Engineer: The target is an AbrB family transcriptional regulator from Eubacteriales: MELHGGETIIFNLGDKKVKWRLSKIDTKLVKIFDENGAYKQMPYDNFMELLEKGHAEVLKNDGEDYID

The starting nanobody, numbered sequentially along its chain, is: EVQLVESGGGVVQPGRSLRLSCAASGFTLSNHAMHWVRQAPGKGLEWIGNIFSDGLKLYNPSLKSLVTISRDDSTNTLYLQMNSLRAEDTAIYYCARGYLPFFLLPDDRGYFDSWGKGTLVTVSS

Structure prediction before any mutation:
């Protein structure tokens, strides 16, 4: 999977899903903005584990919401 | 009513291990993502790790070798096992319900909808 920044990431937040916007990613760190535009970061390995286990999803087309 | 009550804190010597408990009521623990966070005196919140409803565990990389999160569904209790304790592990330890995508920035409070009141751990010789 290739991520370059600008992608929309869907995360599960308990009873709902939210869209966050990827800013930058490398093999150590994921830099991302939450739904309010606040800056967040997380370890790359934790992010990849979330993707692998379905707790996060990458949207290719930024105009569509994920429907549970 | 959702309640989270931490216990098991106290004074311990460096190098020792300690297990903290978080008793949950008003909801089923295993249906939610559950987290441990801590706050050292005069410092911001530090995320320790979580366990998702499906059992996936993620940890703060700086603590991963020292801690283990588990839960007991029959008692609706979350646990934090801490090993090889150091003076810098002195903090109030909280359990929390919510989904936290592992940010490590100072003063970030994350996305928790319920918190316990915390249990104090003091590591002192």
């Amino acid at each position: 999977m290739e991520l370059h920044g600008g992608e929309t990431i869907i995360f599960n937040l308990g009873d709902k899903k939210v869209k966050w916007r990827l800013s930058k990613i490398d093999t150590k760190l994921v830099k991302i903005f939450d739904e309010n535009g606040a800056y967040k970061q997380m370890p790359y390995d934790n992010f990849m584990e979330l993707l692998e286990k379905g707790h996060a999803e990458v949207l290719k087309n930024d105009g569509e919401d994920y429907i549970d | 009513e959702v309640q989270l009550v931490e216990s098991g804190g106290g004074v311990v010597q460096p190098g020792r291990s300690l297990r903290l408990s978080c008793a949950a009521s008003g909801f089923t623990l295993s249906n939610h993502a559950m987290h441990w966070v801590r706050q050292a005196p005069g410092k911001g919140l530090e995320w320790i790790g979580n366990i998702f409803s499906d059992g996936l565990k993620l940890y703060n990389p700086s603590l991963k070798s020292l801690v283990t999160i588990s839960r007991d569904d029959s008692t609706n209790t979350l646990y934090l096992q801490m090993n090889s304790l150091r003076a810098e592990d002195t903090a109030i330890y909280y359990c929390a319900r919510g989904y936290l995508p592992f940010f490590l920035l100072p003063d970030d409070r994350g996305y928790f909808d319920s918190w316990g009141k915390g249990t104090l751990v003091t590591v002192s010789s």

Analyst: None of these binders has been made or assayed; structures and binding effects alike are predictions.

Engineer: Is Y99E+Y111D bad news for binding?

Analyst: Neither good nor bad: predicted binding is about level, so the start remains the incumbent. In CDR3, Glu99 rests against target Leu13 as Tyr99 does. Asp111 gives up the tyrosine's packing on target Trp20, Asp34 and Lys40 and its hydrogen bond to Asp34. It forms a salt bridge with Lys40 but sits near the negative Asp34, so gains and losses may cancel.

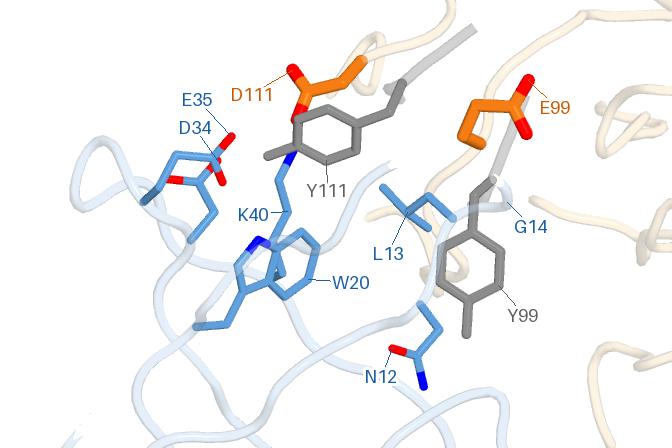
Y99E+Y111D, with old side chains gray, new ones orange, and target residues including Leu13, Trp20, Asp34 and Lys40 blue. In every panel, a dashed line is a polar contact in that particular model; the text goes by what most predictions agree on, which may be fewer bonds.

Engineer: Is binding preserved in the F102L+F103L mutant?

Analyst: Preserved and greatly improved, in the prediction, making this the incumbent. In CDR3, Phe102 lies against target Met42, Asn46 and Leu50, whereas Leu102 meets Trp20 and Lys40. Phe103 only grazes the target, but Leu103 packs against target Gln41 and Pro43 and makes a backbone-to-backbone hydrogen bond with Gln41. Binder Leu100 also gains target Phe11. The smaller side chains may let the loop settle along the target's strand, though neither swap can be credited alone.

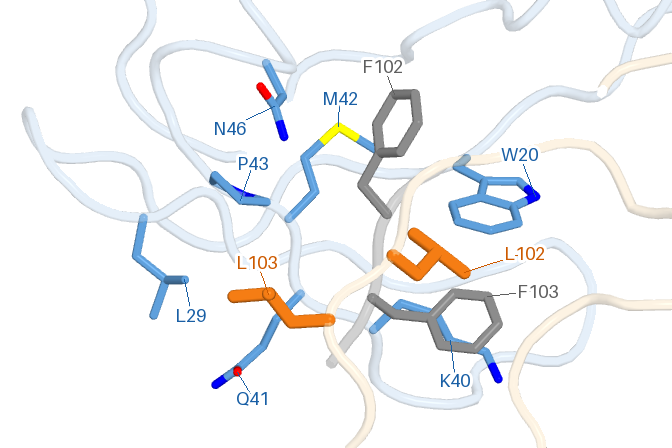
F102L+F103L among target Trp20, Lys40, Gln41, Met42 and Pro43.

Engineer: Is L100K an improvement or a regression over the incumbent?

Analyst: A large predicted regression. Binder Leu100 sits against a hydrophobic cluster of target Phe11, Leu13 and Trp20. The lysine mutant cannot be placed reliably, so its contacts are unknown, but burying a charge there would plausibly be costly.

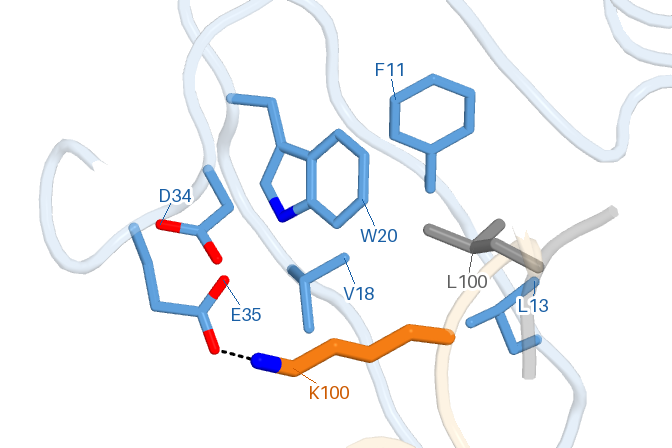
L100K near target Phe11, Leu13 and Trp20.

Engineer: Assume Y111D goes in alone. Is binding predicted to drop?

Analyst: No, it's predicted to rise, and Y111D joins the two leucines in the incumbent. Here Tyr111 leans on target Trp20 and hydrogen-bonds to Glu35. Asp111 instead pairs with target Lys40, which seems to outweigh repulsion from nearby Asp34. The earlier level result could reflect either Y99E or the different loop around it.

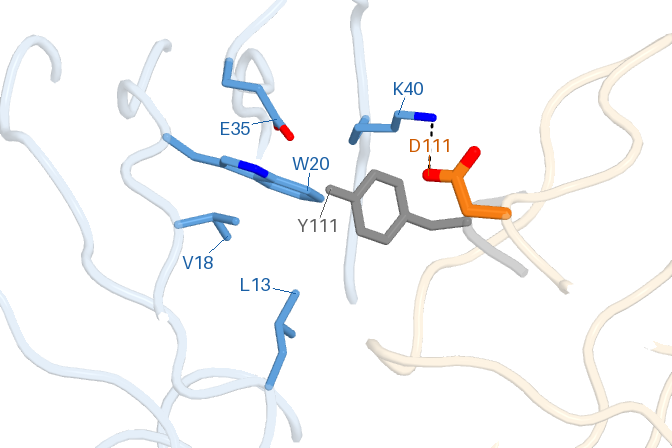
Y111D beside target Trp20, Glu35 and Lys40.

Engineer: I'm worried L102M+L103Y might wreck binding. Should I be?

Analyst: Yes, binding is predicted to worsen sharply. Met102 keeps target Trp20 and Lys40 but loses Met42, as does binder Pro101. Tyr103 retains the backbone bond and adds target Leu29, and binder Leu56 gains target His55. Poorer cover of Met42 may matter more than these additions.

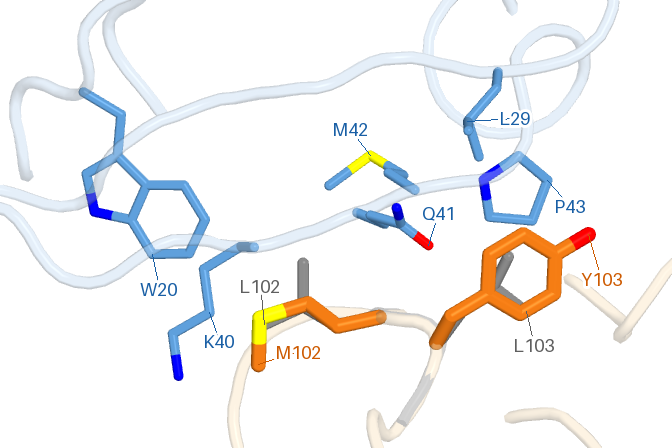
L102M+L103Y with target Trp20, Leu29, Lys40, Gln41 and Met42.

Engineer: Following D54Y+L56N, how does the binder compare with the incumbent?

Analyst: It's expected to bind far worse. In CDR2, Tyr54 replaces the aspartate's hydrogen bond to target His55 with packing. Asn56 trades leucine's packing on target Glu49 and Lys53 for a hydrogen bond to Lys53, and binder Phe52 loses target His55. The original arrangement of polar and nonpolar groups seems the better match.

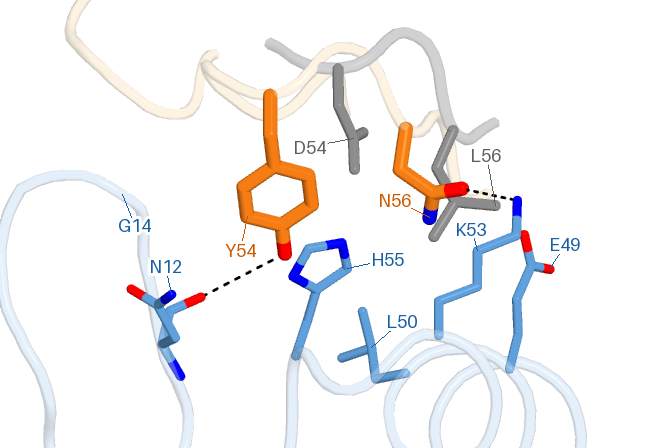
D54Y+L56N near target Glu49, Lys53 and His55.

Engineer: Is L58Y+L100V bad news for binding?

Analyst: Yes, very bad news in the prediction, and the binder shifts its pose. In CDR2, Leu58 lies on the target helix at Asn46, Glu49 and Leu50; Tyr58 exchanges Asn46 for His55. The shorter Val100 misses target Leu13. Binder Pro101 and Leu103 lose packing on target Met42 and Gln41 respectively, and a new hydrogen bond from binder Tyr99 to target Lys16 apparently cannot compensate.

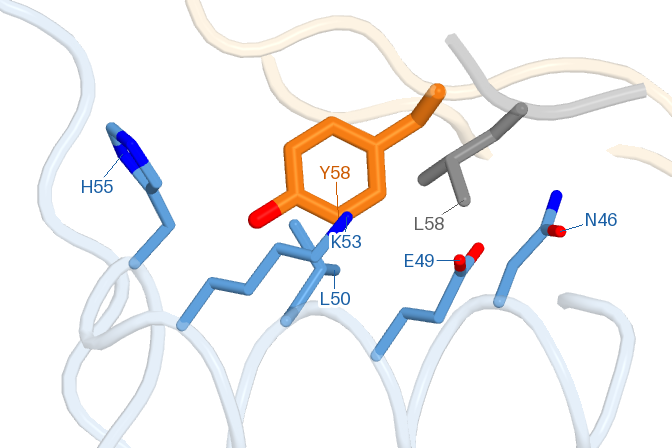
L58Y beside target Asn46, Glu49, Leu50 and His55.

Engineer: Is binding preserved with L100Q+D111F?

Analyst: No, predicted binding is much reduced. Polar Gln100 leaves target Phe11 and only brushes Leu13 and Trp20. Phe111 forfeits the salt bridge and finds no lasting partner, while binder Pro101 loses target Met42. Both a hydrophobic and a charged contact suffer, so the blame can't be divided.

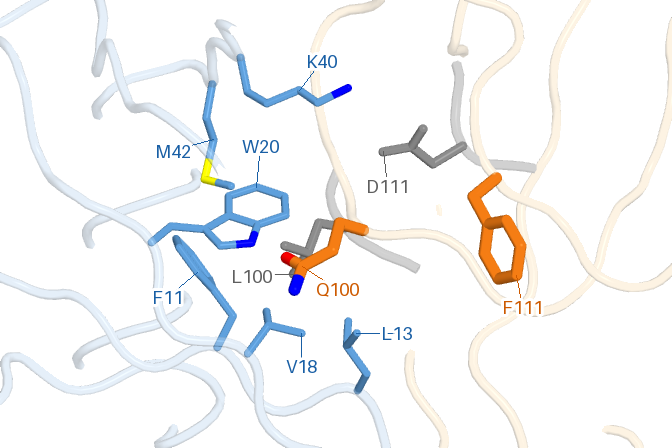
L100Q+D111F with target Phe11, Leu13, Trp20 and Lys40.

Engineer: Is Y59D+L105A an improvement or a regression?

Analyst: A large regression, as computed. Binder position 59 hydrogen-bonds to target Asn46 through the backbone, and aspartate keeps that bond. In CDR3, Leu105 rests on target Tyr39 and Gln41, while alanine makes no stable contact. That lost packing is a likely cause, though the new charge at 59 could contribute.

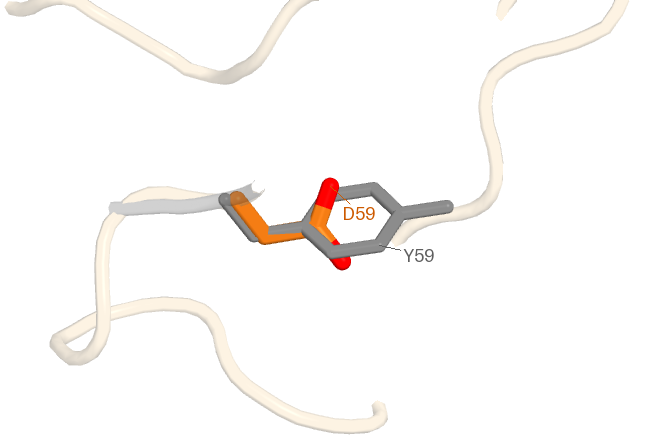
Y59D, with no target residue close enough to be drawn.

Engineer: Assume F52L+L103F is introduced. Is binding predicted to drop?

Analyst: Yes, it's predicted to drop steeply. The CDR2 ring of Phe52 spans target Leu50 and His55, but leucine reaches only His55. Phe103 moves to target Trp20 and Lys40, abandoning Gln41, Met42, Pro43 and the backbone bond. Either loss could be responsible.

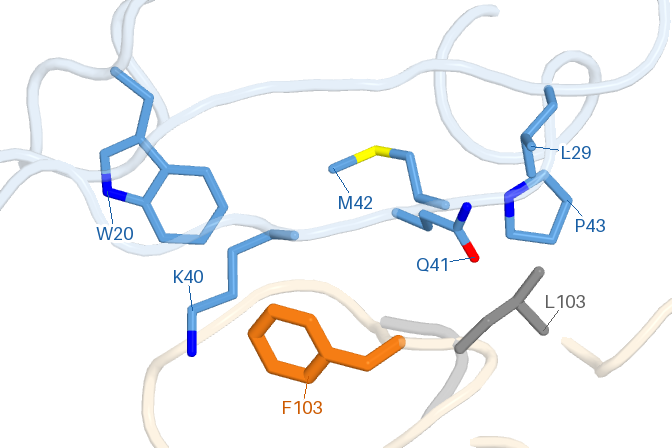
L103F among target Trp20, Lys40, Gln41, Met42 and Pro43.

Engineer: Should I worry that L56F might wreck binding?

Analyst: Yes, it's predicted to be much worse. Phe56 keeps leucine's contacts with target Glu49 and Lys53 and adds His55, while over in CDR3 Pro101 loses target Met42. The ring might disturb how the binder sits, but the contacts don't clearly explain so large a fall.

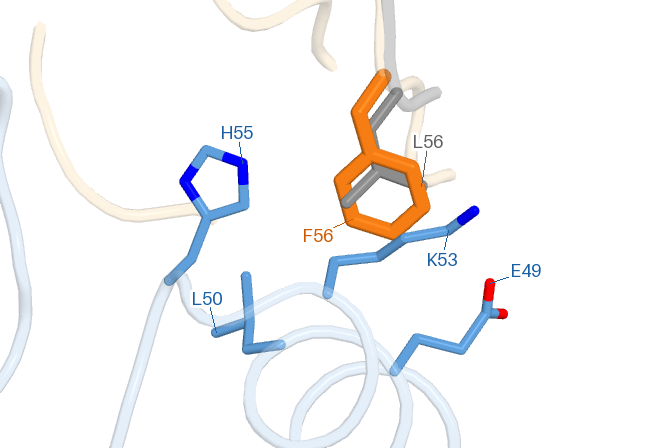
L56F beside target Glu49, Lys53 and His55.

Engineer: Following L56N alone, how does the binder compare with the incumbent?

Analyst: Its modelled binding is far weaker, and there is no trustworthy pose to read contacts from. Leu56 probably lies on the hydrocarbon stems of target Glu49 and Lys53, a job that a short polar amide would do poorly. Charged residues can still offer a nonpolar surface.

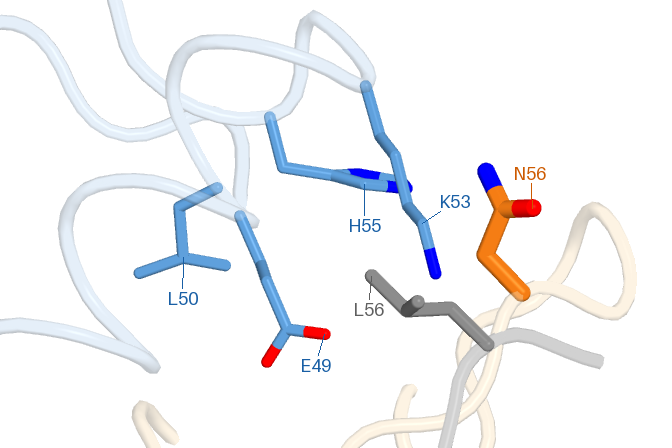
L56N near target Glu49, Leu50 and Lys53.

Engineer: Is F52N+D111E bad news for binding?

Analyst: Yes, the predicted loss is large. Asn52 scarcely reaches target Leu50 and His55, where phenylalanine packs, and binder Leu103 loses target Met42. Glu111, like aspartate, bridges to target Lys40 near Asp34. That points toward the missing ring, although the swaps aren't separated.

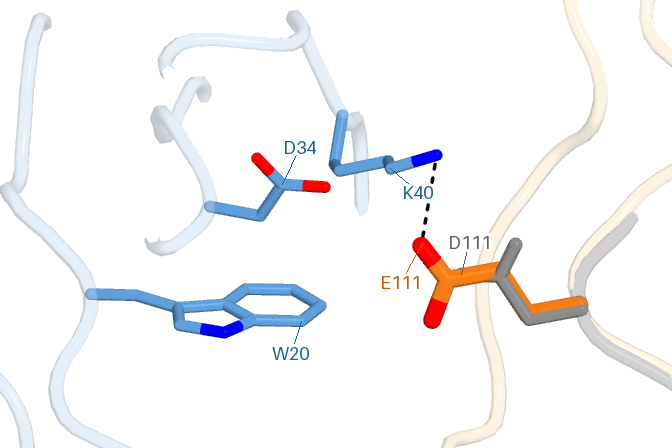
D111E with target Trp20, Asp34 and Lys40.

Engineer: Is binding preserved in the L100W mutant?

Analyst: No, it's expected to be greatly reduced. Trp100 touches target Leu13 and Trp20 but not Phe11. Its neighbors suffer too: binder Pro101 comes off target Met42 and Leu50, and binder Leu102 off target Trp20. Hydrophobicity alone seems insufficient, with the bulky indole probably displacing the loop.

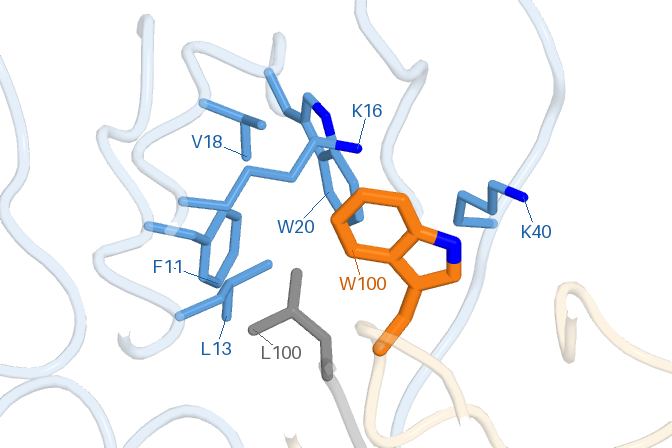
L100W among target Phe11, Leu13 and Trp20.

Engineer: Is L58F+L103F an improvement or a regression?

Analyst: A large predicted regression. Both rings keep their leucines' partners, and this time Phe103 holds the backbone bond and adds target Leu29. However, binder Leu56 loses target Glu49, and binder Tyr59 loses its hydrogen bond to target Asn46. Extra bulk may be nudging CDR2 away from the helix.

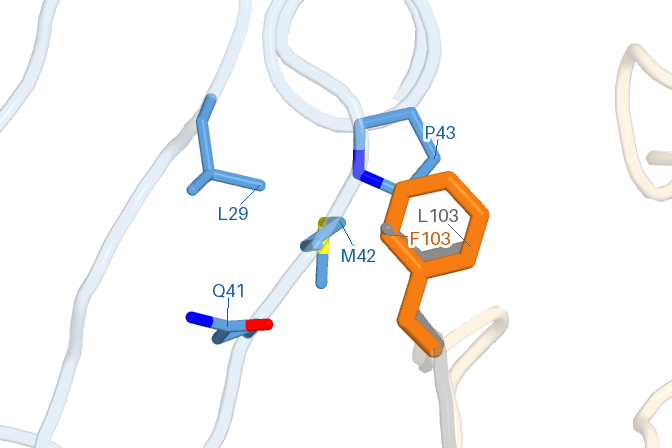
L103F beside target Leu29, Gln41, Met42 and Pro43.

Engineer: Assume P101L is introduced. Is binding predicted to drop?

Analyst: Yes, a severe drop is predicted. Pro101 sits on target Met42 and Leu50, whereas Leu101 turns to Phe11 and Leu13. Binder Leu100 loses target Leu13, and binder Leu103 loses both its packing and its backbone bond with target Gln41. Proline's rigid ring may hold CDR3 in the shape its neighbors need.

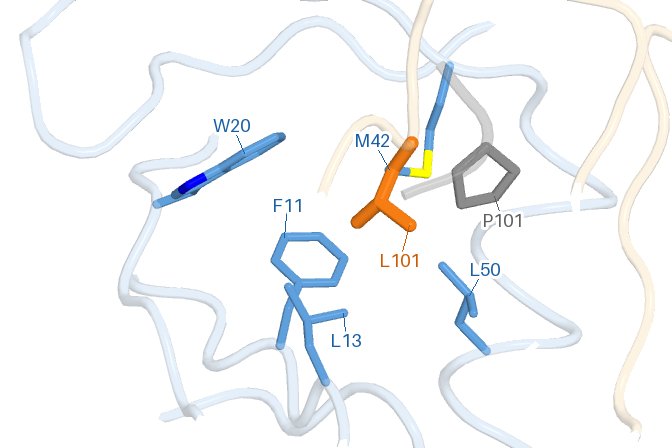
P101L with target Phe11, Leu13, Met42 and Leu50.

Engineer: I'm worried L58I+D111G might wreck binding. Should I be?

Analyst: Yes, computed binding is much worse. Ile58 meets the same target helix residues as leucine, but Gly111 only skims target Lys40. Binder Asp108 picks up a salt bridge to that lysine, while binder Leu56 and Pro101 lose target Glu49 and Met42 respectively. Isoleucine's branching, glycine's flexibility or the missing charge could each contribute.

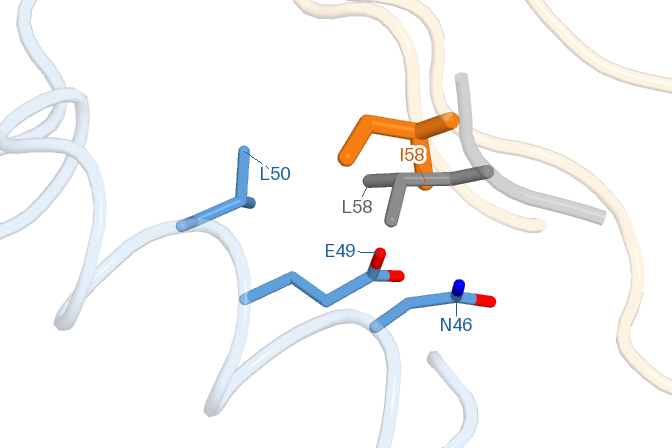
L58I against target Asn46, Glu49 and Leu50.

Engineer: Following L103Y+G110D, how does the binder compare with the incumbent?

Analyst: It's predicted to bind far worse. Tyr103 keeps leucine's contacts and adds target Leu29, and binder position 110 has no persistent contact either way. Binder Asp111 no longer sits close to target Asp34, but binder Pro101 again loses target Met42. A change in loop shape is plausible, though the contacts leave the cause unclear.

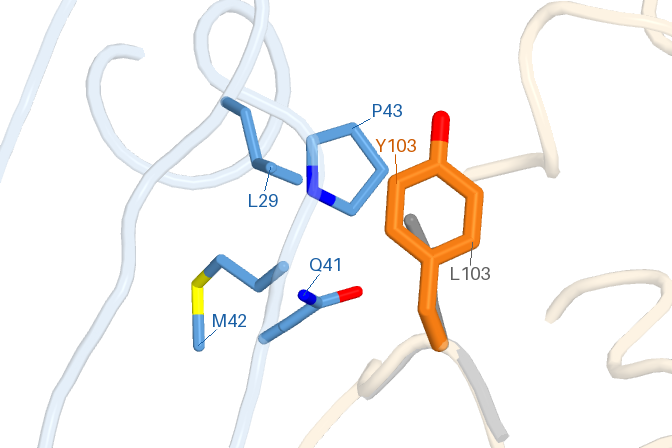
L103Y near target Leu29, Gln41, Met42 and Pro43.

Engineer: Which design comes out best overall?

Analyst: The one carrying F102L+F103L+Y111D, which has a confidently modelled interface and is predicted to bind far better than the start: EVQLVESGGGVVQPGRSLRLSCAASGFTLSNHAMHWVRQAPGKGLEWIGNIFSDGLKLYNPSLKSLVTISRDDSTNTLYLQMNSLRAEDTAIYYCARGYLPLLLLPDDRGDFDSWGKGTLVTVSS

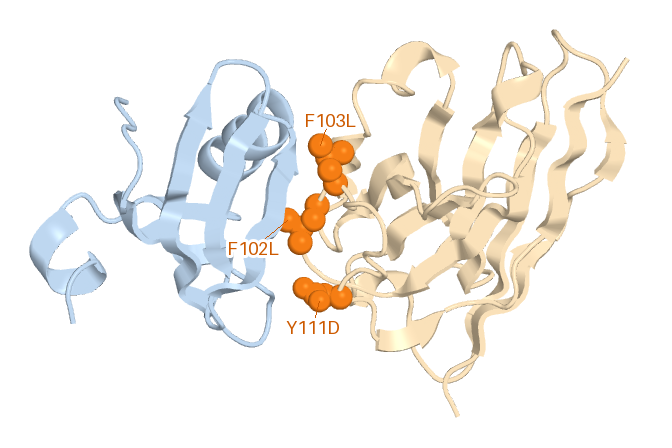
The whole final complex, with the target pale blue, the binder pale orange and the side chains of F102L+F103L+Y111D as orange spheres.

Engineer: What does this target want from a binder?

Analyst: The predictions favor a CDR3 of medium-sized hydrophobic side chains. Leu100 covers target Phe11, Leu13 and Trp20, while Pro101, Leu102 and Leu103 surround target Met42. Leu103 also bonds to the backbone of target Gln41, and Leu105 rests on target Tyr39 and Gln41. With that loop, aspartate is favored over tyrosine at binder position 111, opposite target Lys40.

In CDR2, they favor Phe52 across target Leu50 and His55, Leu56 and Leu58 along the target helix, and hydrogen bonds from Asp54 to target His55 and from the Tyr59 backbone to target Asn46.

They disfavor lysine or tryptophan at binder position 100, asparagine or phenylalanine at 56, and leucine in place of Pro101. Aromatics at 58 or 103 and smaller residues at 52 or 105 also fare poorly, though only paired swaps speak to those. Close fit appears to count for more than size, since a larger side chain often gains a contact while the binder loses others.